Minibinder mutants against a SWIM-type domain-containing protein

The target is a SWIM-type domain-containing protein from Aphis craccivora.

Target sequence: MSIDTNLIGKAAINTAYGLRTEGVAIEAYNKMFKVKTVRAGLTIHSKYPWLCASPDALVLSQNGNINKILEIKCPISCRNKLIFDEDSKKCNLSYLKYENDEIVLKSSHQYYTQCQIIMFVTGLDKCDLFIYNSIKPLLICLEKDELFLKKVILKLEYFYFNYFLPNIISSSNK

Starting binder sequence: GKFNMKLVRSPKDKPLTKEEAKELKEFLRKHGLKAFIQSGNVLVEPSMPEEELEKKVEKVYKEFRKSKQ

In silico complex, binder last:
């Protein structure tokens, strides 16, 4: 029998790690930055209601208003090592780069697109990407990228109405 | 989090006005789904697992749109 059964079990373990660690990461974020966060289950954009999003959490300001999005990543590959090595200036995650004395999220990576679309759908202009491990978490502060969003939303709308929607209706009717 | 392309929209549907977003919030409430408005968008509070919530919200949204025809 193939070793694919072992690989399937590994993928399930990795998913379980992320799910159980998310709550710990949110608690760590709240304590580290002295803020309160709440969950939003689903967000419906008023203009683009076919596009919806579920942020991991919403960060509250001191007066209780919603300040920004919190997105959590708990990379199992870095559960036991530094995410950023200050001595070598090396990022141990492929979606990060060290540039101009800052650690930044690559705009070509799907996490950048995900965070930008969540900001678009919620109407919030800021997103904290908190990359958590028990050794030293890393915070990436993202702002809404209007030029990027203009291009991506146009592509998503074109795809939705010209491809995605017709195929969904056709598949449902069989 | 995540995003997805659900809430099947008729090609003829217009965007929700600010008034319609407030009406949708109330329509969701009548179906047991608490929500609030942020920058004109409707944010539904979690009351059940995310996949179940998405299915229920999509169903309620479609009923809302039918009521506005």
């Amino acid at each position: 029998m193939s070793i694919d059964t072992n690989l399937i079990g590994k993928a399930a373990i990795n998913t379980a790690y992320g799910l159980r660690t998310e709550g710990v990461a949110i608690e760590a974020y709240n304590k580290m930055f002295k803020v309160k966060t709440v969950r939003a289950g689903l967000t419906i954009h008023s203009k683009y209601p076919w596009l919806c999003a579920s942020p991991d959490a919403l960060v509250l300001s001191q007066n209780g208003n919603i300040n920004k999005i919190l997105e959590i990543k708990c990379p199992i590959s870095c559960r036991n090592k530094l995410i950023f090595d200050e001595d070598s200036k090396k990022c141990n995650l492929s979606y990060l780069k060290y540039e101009n004395d800052e650690i930044v999220l690559k705009s070509s990576h799907q996490y950048y697109t995900q965070c930008q679309i969540i900001m678009f759908v919620t109407g919030l202009d800021k997103c904290d990407l908190f990359i958590y491990n028990s050794i030293k978490p890393l915070l990436i502060c993202l702002e809404k990228d209007e030029l990027f969003l203009k291009k991506v939303i146009l592509k998503l709308e074109y795809f939705y109405f010209n491809y995605f929607l017709p195929n969904i209706i056709s598949s449902s009717n069989k | 989090g995540k995003f997805n392309m659900k809430l099947v929209r008729s090609p003829k549907d217009k965007p929700l006005t600010k008034e319609e977003a407030k009406e949708l919030k109330e329509f969701l409430r009548k179906h047991g789904l608490k929500a609030f408005i942020q920058s004109g968008n409707v944010l539904v509070e979690p009351s059940m697992p995310e996949e179940e919530l998405e299915k229920k919200v999509e169903k309620v949204y479609k009923e809302f749109r039918k009521s506005k025809q």

Every structure and outcome here is a computed prediction, and none is an experimental measurement.

1. Leu24Pro + Val44Ala ranks far worse than the starting design, and the mutant has no reliable pose. In the starting binder, helical Leu24 only grazes target Ile44, while Val44 pairs its backbone with target Leu42. Proline disrupts helices and alanine favors strands less than valine does, so either change could undermine the fold that presents this strand.

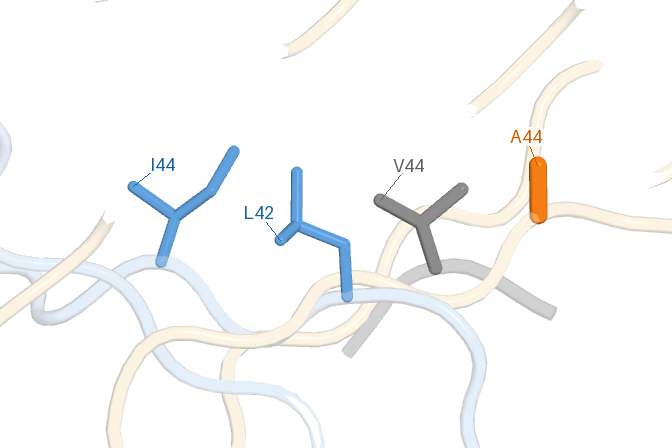
Val44Ala near target Leu42 and Ile44, laid onto the earlier pose, with the old side chain gray, the new one orange and target residues blue. Dashes in these pictures mark polar contacts in a single prediction; the discussion ignores those that don't recur across predictions.

2. Lys6Ile + Leu7Phe is predicted to impair binding severely, leaving the placement of the binder uncertain. Binder Lys6 has little contact with target Trp50, but its loop neighbor Leu7 rests against target Ile44 and Cys52. A rigid phenyl ring may not fit there, though the loss of the lysine could also matter.

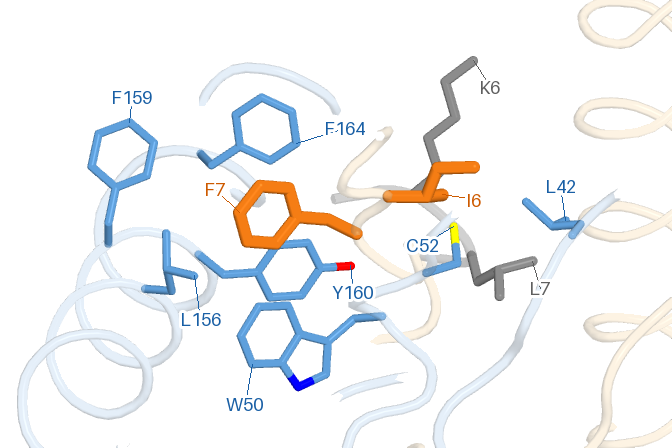
Lys6Ile + Leu7Phe laid onto the earlier pose, near target Trp50, Cys52, Tyr160 and Phe164.

3. Val44Glu + Glu54Asp ranks far lower, with no dependable model of the complex. Binder Val44 pairs with the backbone of target Leu42, and binder Glu54 lies against the same leucine. A new charge beside this hydrophobic residue may be costly, and the shorter aspartate offers less carbon to cover it.

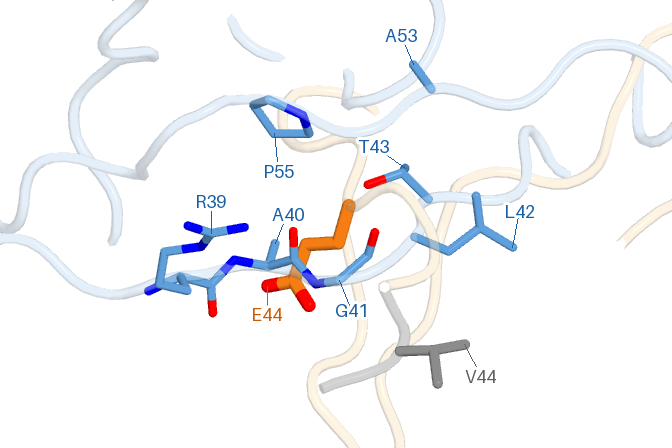
Val44Glu laid onto the earlier pose, near target Gly41, Leu42 and Thr43.

4. Leu16Ala + Leu53Met underperforms badly in silico, and the docking becomes uncertain. Binder Leu16 meets target Ser46 through both a backbone hydrogen bond and packing, while binder Leu53 covers target Gly41. Alanine could keep the bond but offers little bulk to hold the loop, and methionine is more flexible than leucine. Either may contribute.

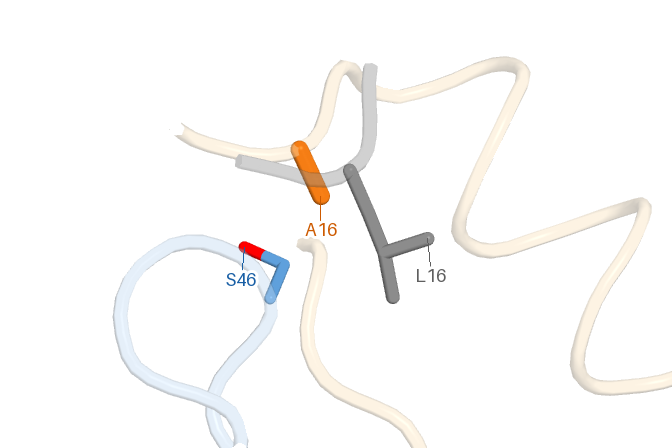
Leu16Ala beside target Ser46.

5. Asn4Phe + Val42Ile ranks about level with the starting design, which remains the current lead. Binder Phe4 keeps the backbone bond to target Cys52 and adds packing against it and target Leu42. Binder Ile42 pairs with target Ile44 just as valine does. Both strands accept these larger hydrophobic residues, without a clear gain.

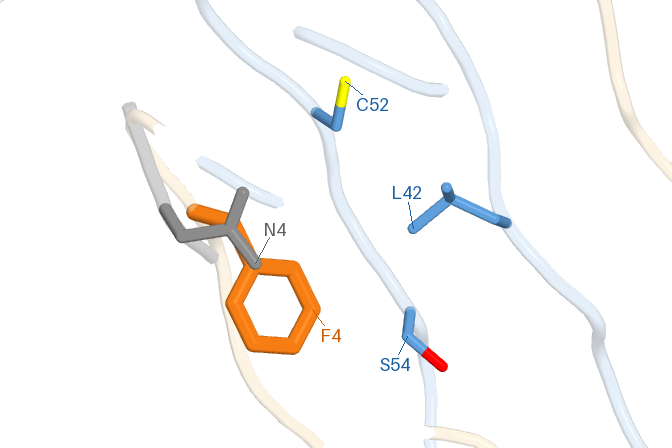
Asn4Phe with target Leu42, Cys52 and Ser54.

6. Leu7Met leaves predicted binding essentially unchanged and is not kept. The binder side chain stays on target Cys52 but exchanges target Ile44 for Pro49. A flexible hydrophobic residue of similar size seems to make an even trade.

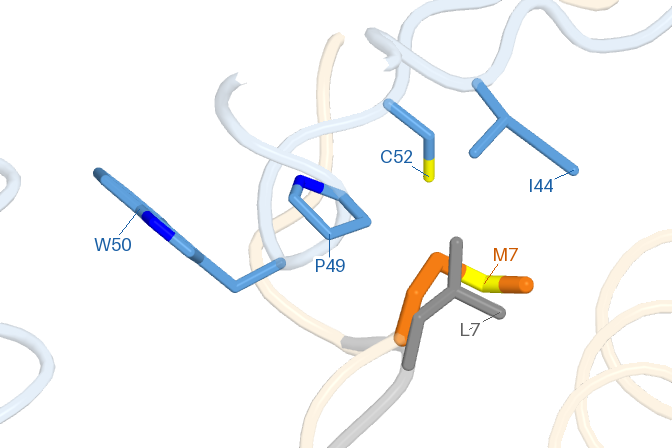
Leu7Met among target Ile44, Pro49, Trp50 and Cys52.

7. Asn4Phe + Leu16Pro is predicted to bind far more weakly, with no settled pose. Since Phe4 is tolerated in mutant 5, suspicion falls on binder position 16. Proline has no amide hydrogen and restricts the backbone, which could disrupt the bond that Leu16 makes with target Ser46.

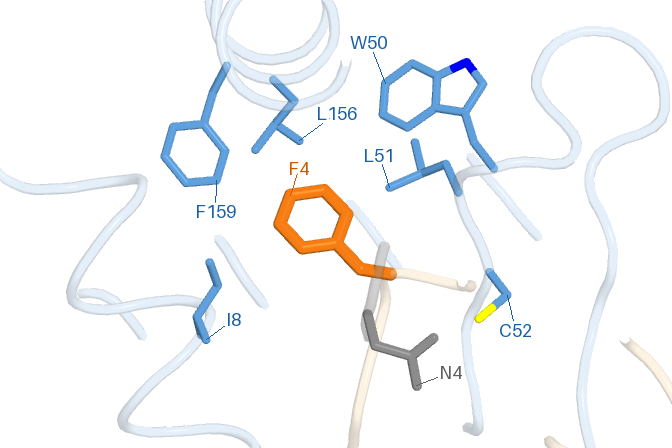
Asn4Phe near target Trp50, Leu51 and Cys52.

8. Asn4Leu + Gly40Leu ranks much worse, and the binder cannot be placed with confidence. Both original residues bond through their backbones, Asn4 to target Cys52 and Gly40 to target Ser46. Glycine allows loop conformations that leucine resists, so strain at position 40 is plausible, but that change is not isolated.

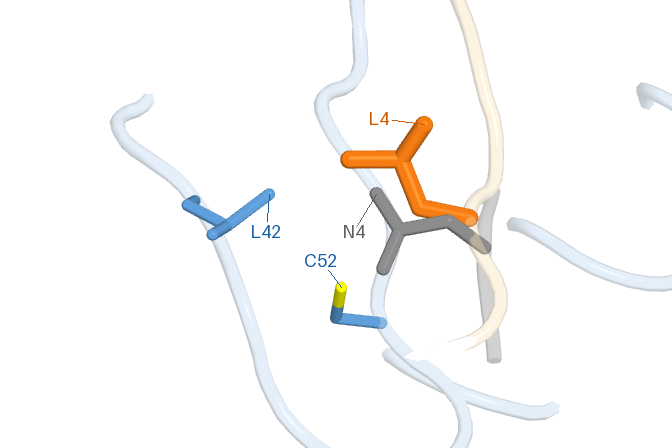
Asn4Leu beside target Leu42 and Cys52.

9. Pro11Lys + Leu43Lys ranks higher and becomes the current lead. Binder position 11 trades a glancing contact with target Phe161 for one with Leu165. Where Leu43 rests on target Thr43, Lys43 only brushes it and nearby residues, including Leu58 and Ile66. Elsewhere, binder Phe36, Ser39 and Val57 lose packing with target Ile66, Gly123 and Ile44, respectively. These contacts do not explain the gain.

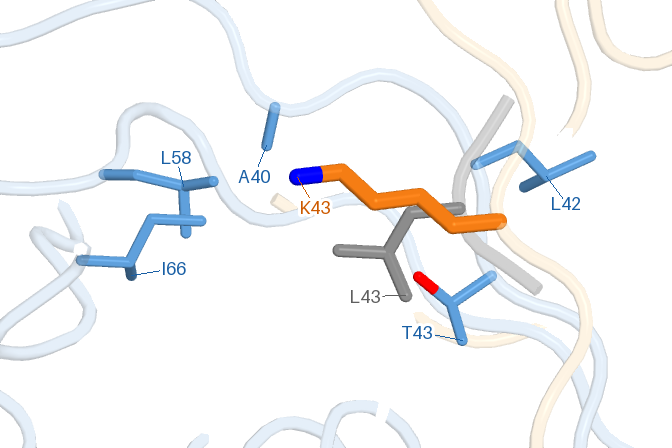
Leu43Lys with target Ala40, Leu42, Thr43, Leu58 and Ile66.

10. Leu16Thr + Lys43Met falls far below the current lead in rank and yields no trustworthy pose. Binder Leu16 now lies against target Pro49 as well as Ser46, whereas Lys43 makes only light contacts. Short, polar threonine may be a poor substitute for that packing, although methionine also undoes part of the previous step.

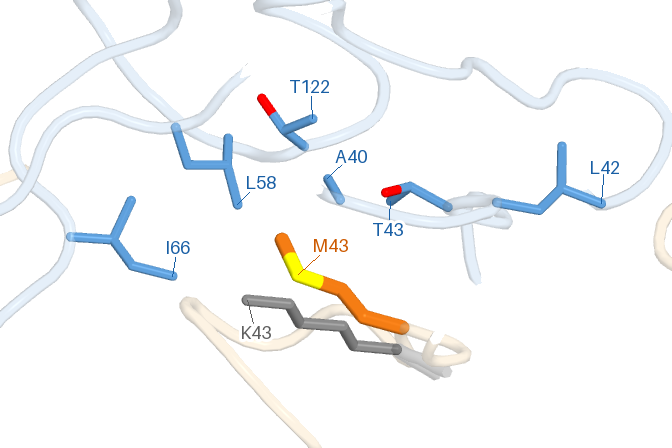
Lys43Met near target Thr43, Leu58, Ile66 and Thr122.

11. Leu16Lys + Glu50Asp is predicted to weaken binding greatly. Binder Lys16 only skims target Ser46 and Lys47, losing leucine's backbone bond and packing, and it brings like charges together. Binder Asp50 forms a salt bridge with target Arg39 in place of glutamate's hydrogen bond and packing at target Ser54. The new ion pair apparently cannot offset these losses.

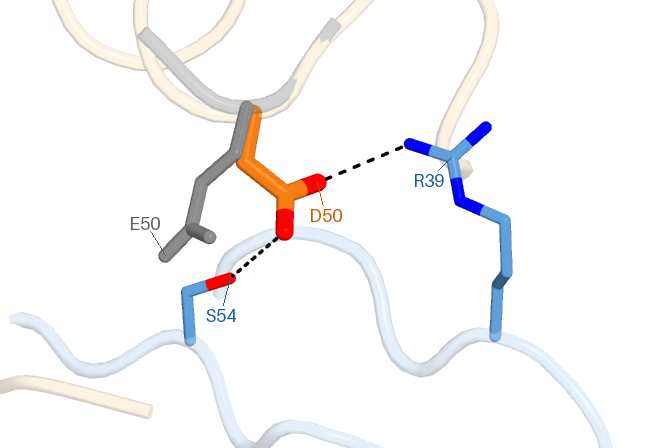
Glu50Asp with target Arg39 and Ser54.

12. Val8Gly outperforms the current lead in silico and replaces it. Binder Val8 sits against target Pro49 and Trp50 and hydrogen-bonds through its backbone to target Tyr160, while Gly8 holds no steady contact. Binder Glu50 also stops packing against target Ser54. The contacts do not account for the improvement; a more flexible loop may let neighboring segments settle better.

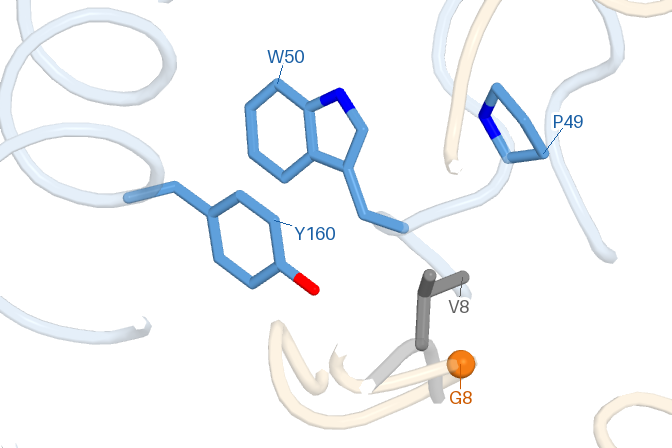
Val8Gly near target Pro49, Trp50 and Tyr160.

13. Gly1Arg + Asn4Leu ranks lower, and the pose shifts. Binder Arg1 forms salt bridges with target Glu22 and Asp56, replacing glycine's backbone bonds to target Asp56, Glu71 and Gln114. Binder Leu4 and Lys2 no longer pair with target Cys52 and Ser54, and binder Phe3 leaves target Ala53 and Gln114. Binder Ser10 gains a bond to target Tyr160, but binder Glu50 ends up near the acidic target Glu22 and Asp56. Lost strand pairing and repulsion probably outweigh the new bonds.

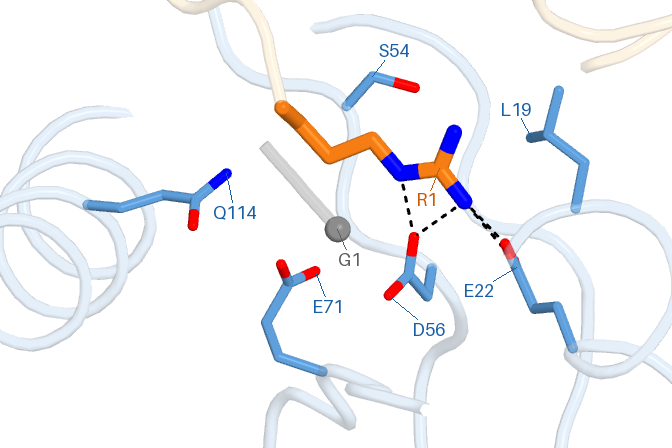
Gly1Arg near target Glu22, Asp56, Glu71 and Gln114, with the old binder laid onto the new pose.

14. Lys2Ile is predicted to bind more weakly than the current lead. Binder Ile2 packs against target Gln114 and Ile117 but gives up the backbone bond to target Ser54. Binder Phe3 loses target Leu51, and binder Met5 loses target Trp50 and Phe159. Binder Lys43 gains packing on target Thr43, while binder Glu50 approaches the like-charged target Asp56. Isoleucine seems to find a suitable patch at the expense of the rest of its strand.

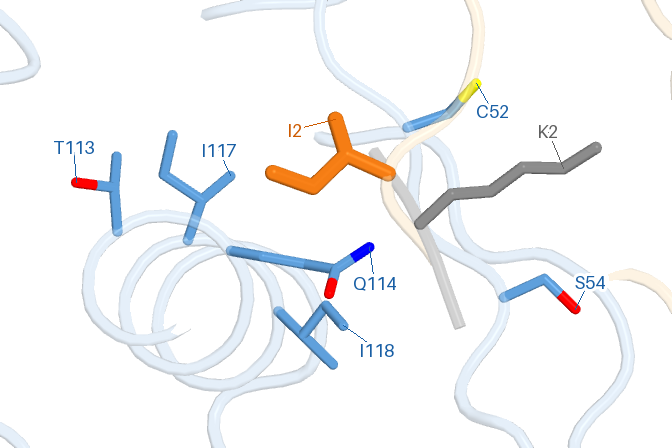
Lys2Ile near target Ser54, Gln114 and Ile117.

15. Asn4Phe + His31Asn ranks much the same as the current lead and is set aside. As in mutant 5, binder Phe4 lies on target Leu42 and Cys52 and keeps its backbone bond to the latter. Binder position 31 has no steady target contact with either side chain. In this orientation the ring appears to add little.

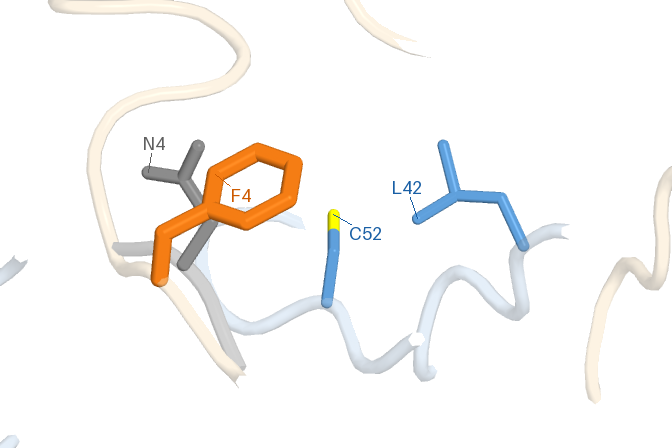
Asn4Phe beside target Leu42 and Cys52.

16. Lys2Ile + Asn4Phe is predicted to improve binding and becomes the current lead. The binder's first strand slides by one residue: Gly1 now pairs with target Ser54 and Phe3 with target Cys52, roles previously held by Lys2 and Asn4. Gly1 releases target Asp56, Glu71 and Gln114, and binder Ile2 packs against target Gln114 and Ile117. Binder Phe4 enters a hydrophobic pocket lined by target Ile8, Trp50, Leu51, Leu156, Tyr160 and Phe164. Given mutants 14 and 15, the changes appear to cooperate. Alternate side chains of a strand point the same way, so isoleucine may favor the new register while phenylalanine secures it.

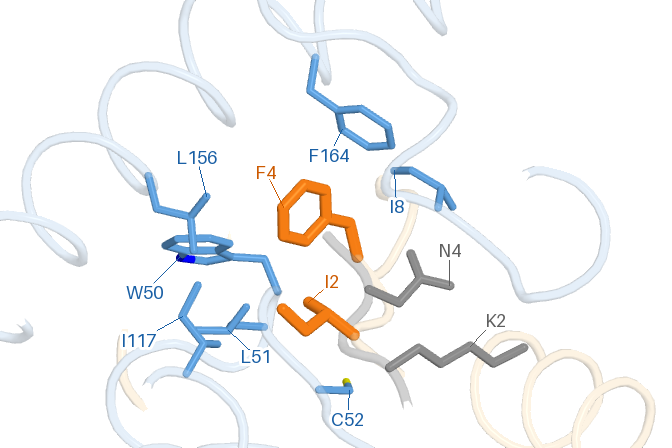
Lys2Ile + Asn4Phe with target Ile8, Trp50, Leu51, Ile117, Leu156 and Phe164.

17. Arg9Tyr + Ala21Val makes no clear difference in rank and is not carried forward. Binder Tyr9 has looser contact with target Ile169 than arginine does, and position 21 stays at the fringe of target Ser46. Binder Asn41 gains a hydrogen bond to that serine. These edge positions seem fairly tolerant.

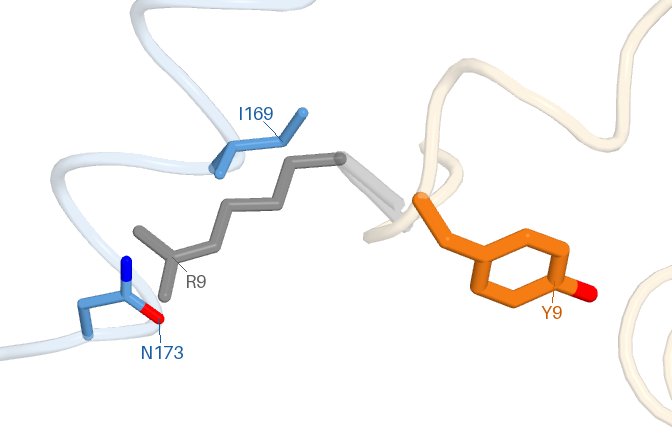
Arg9Tyr near target Ile169 and Asn173.

18. Phe4Val + Val57Phe ranks far worse than the current lead. Binder Val4 still reaches target Tyr160 and Phe164 but loses target Ile8, Trp50, Leu51 and Leu156. Binder Phe57 covers target Leu42 and Ile44 as valine does, while binder Met5 loses target Ile44. New contacts from binder Ile2 to target Ile118, and from binder Lys43 to target Thr43 and Thr122, do not compensate. An underfilled pocket is the likeliest cause, though crowding by Phe57 cannot be excluded.

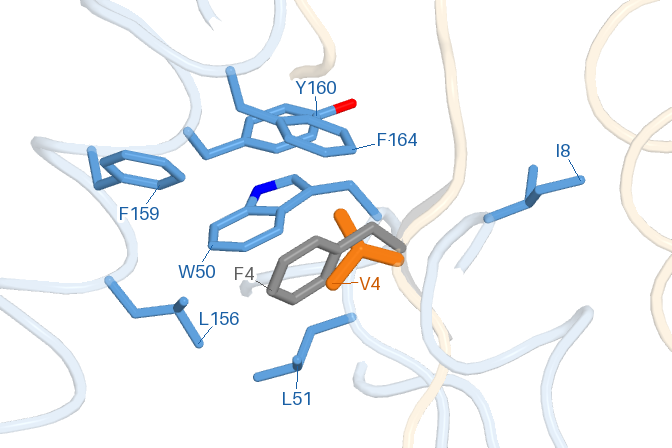
Phe4Val among target Ile8, Trp50, Leu51, Leu156, Tyr160 and Phe164.

The best design overall is mutant 16, which carries Lys2Ile + Asn4Phe + Val8Gly + Pro11Lys + Leu43Lys. It ranks far better than the starting design, and its interface is predicted with confidence.

Final binder sequence: GIFFMKLGRSKKDKPLTKEEAKELKEFLRKHGLKAFIQSGNVKVEPSMPEEELEKKVEKVYKEFRKSKQ

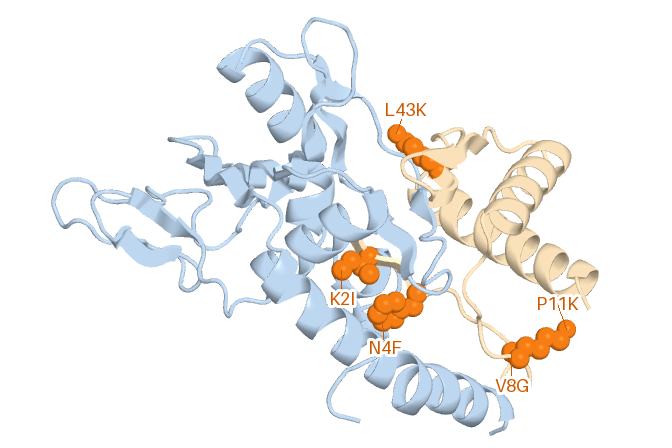
The final complex, with the target pale blue, the binder pale orange and the side chains that differ from the start as orange spheres.

The predictions favor a binder that pairs backbones with two stretches of this target. Binder Gly1, Phe3 and Met5 run along target Ser54, Cys52 and Trp50, while binder Val42 and Val44 pair with target Ile44 and Leu42. On the first strand, they favor a branched hydrophobic residue at position 2, against target Gln114 and Ile117, together with a large aromatic at position 4 to fill the pocket around target Trp50, Leu156, Tyr160 and Phe164. The benefit appears only with both.

Around target Ser46, the models support keeping binder Leu16, Gly40 and Asn41. Every mutant that replaces Leu16, Gly40 or Val44 ranks far lower, although each carries a second change. Binder Leu53 and Val57 supply aliphatic cover for target Gly41, Leu42 and Ile44. Glycine at binder position 8 and the pair of lysines at 11 and 43 are favored for reasons the contacts leave open.

The predictions argue against shrinking the aromatic once it occupies the pocket, introducing proline into the first helix or at position 16, and trading backbone pairing for salt bridges.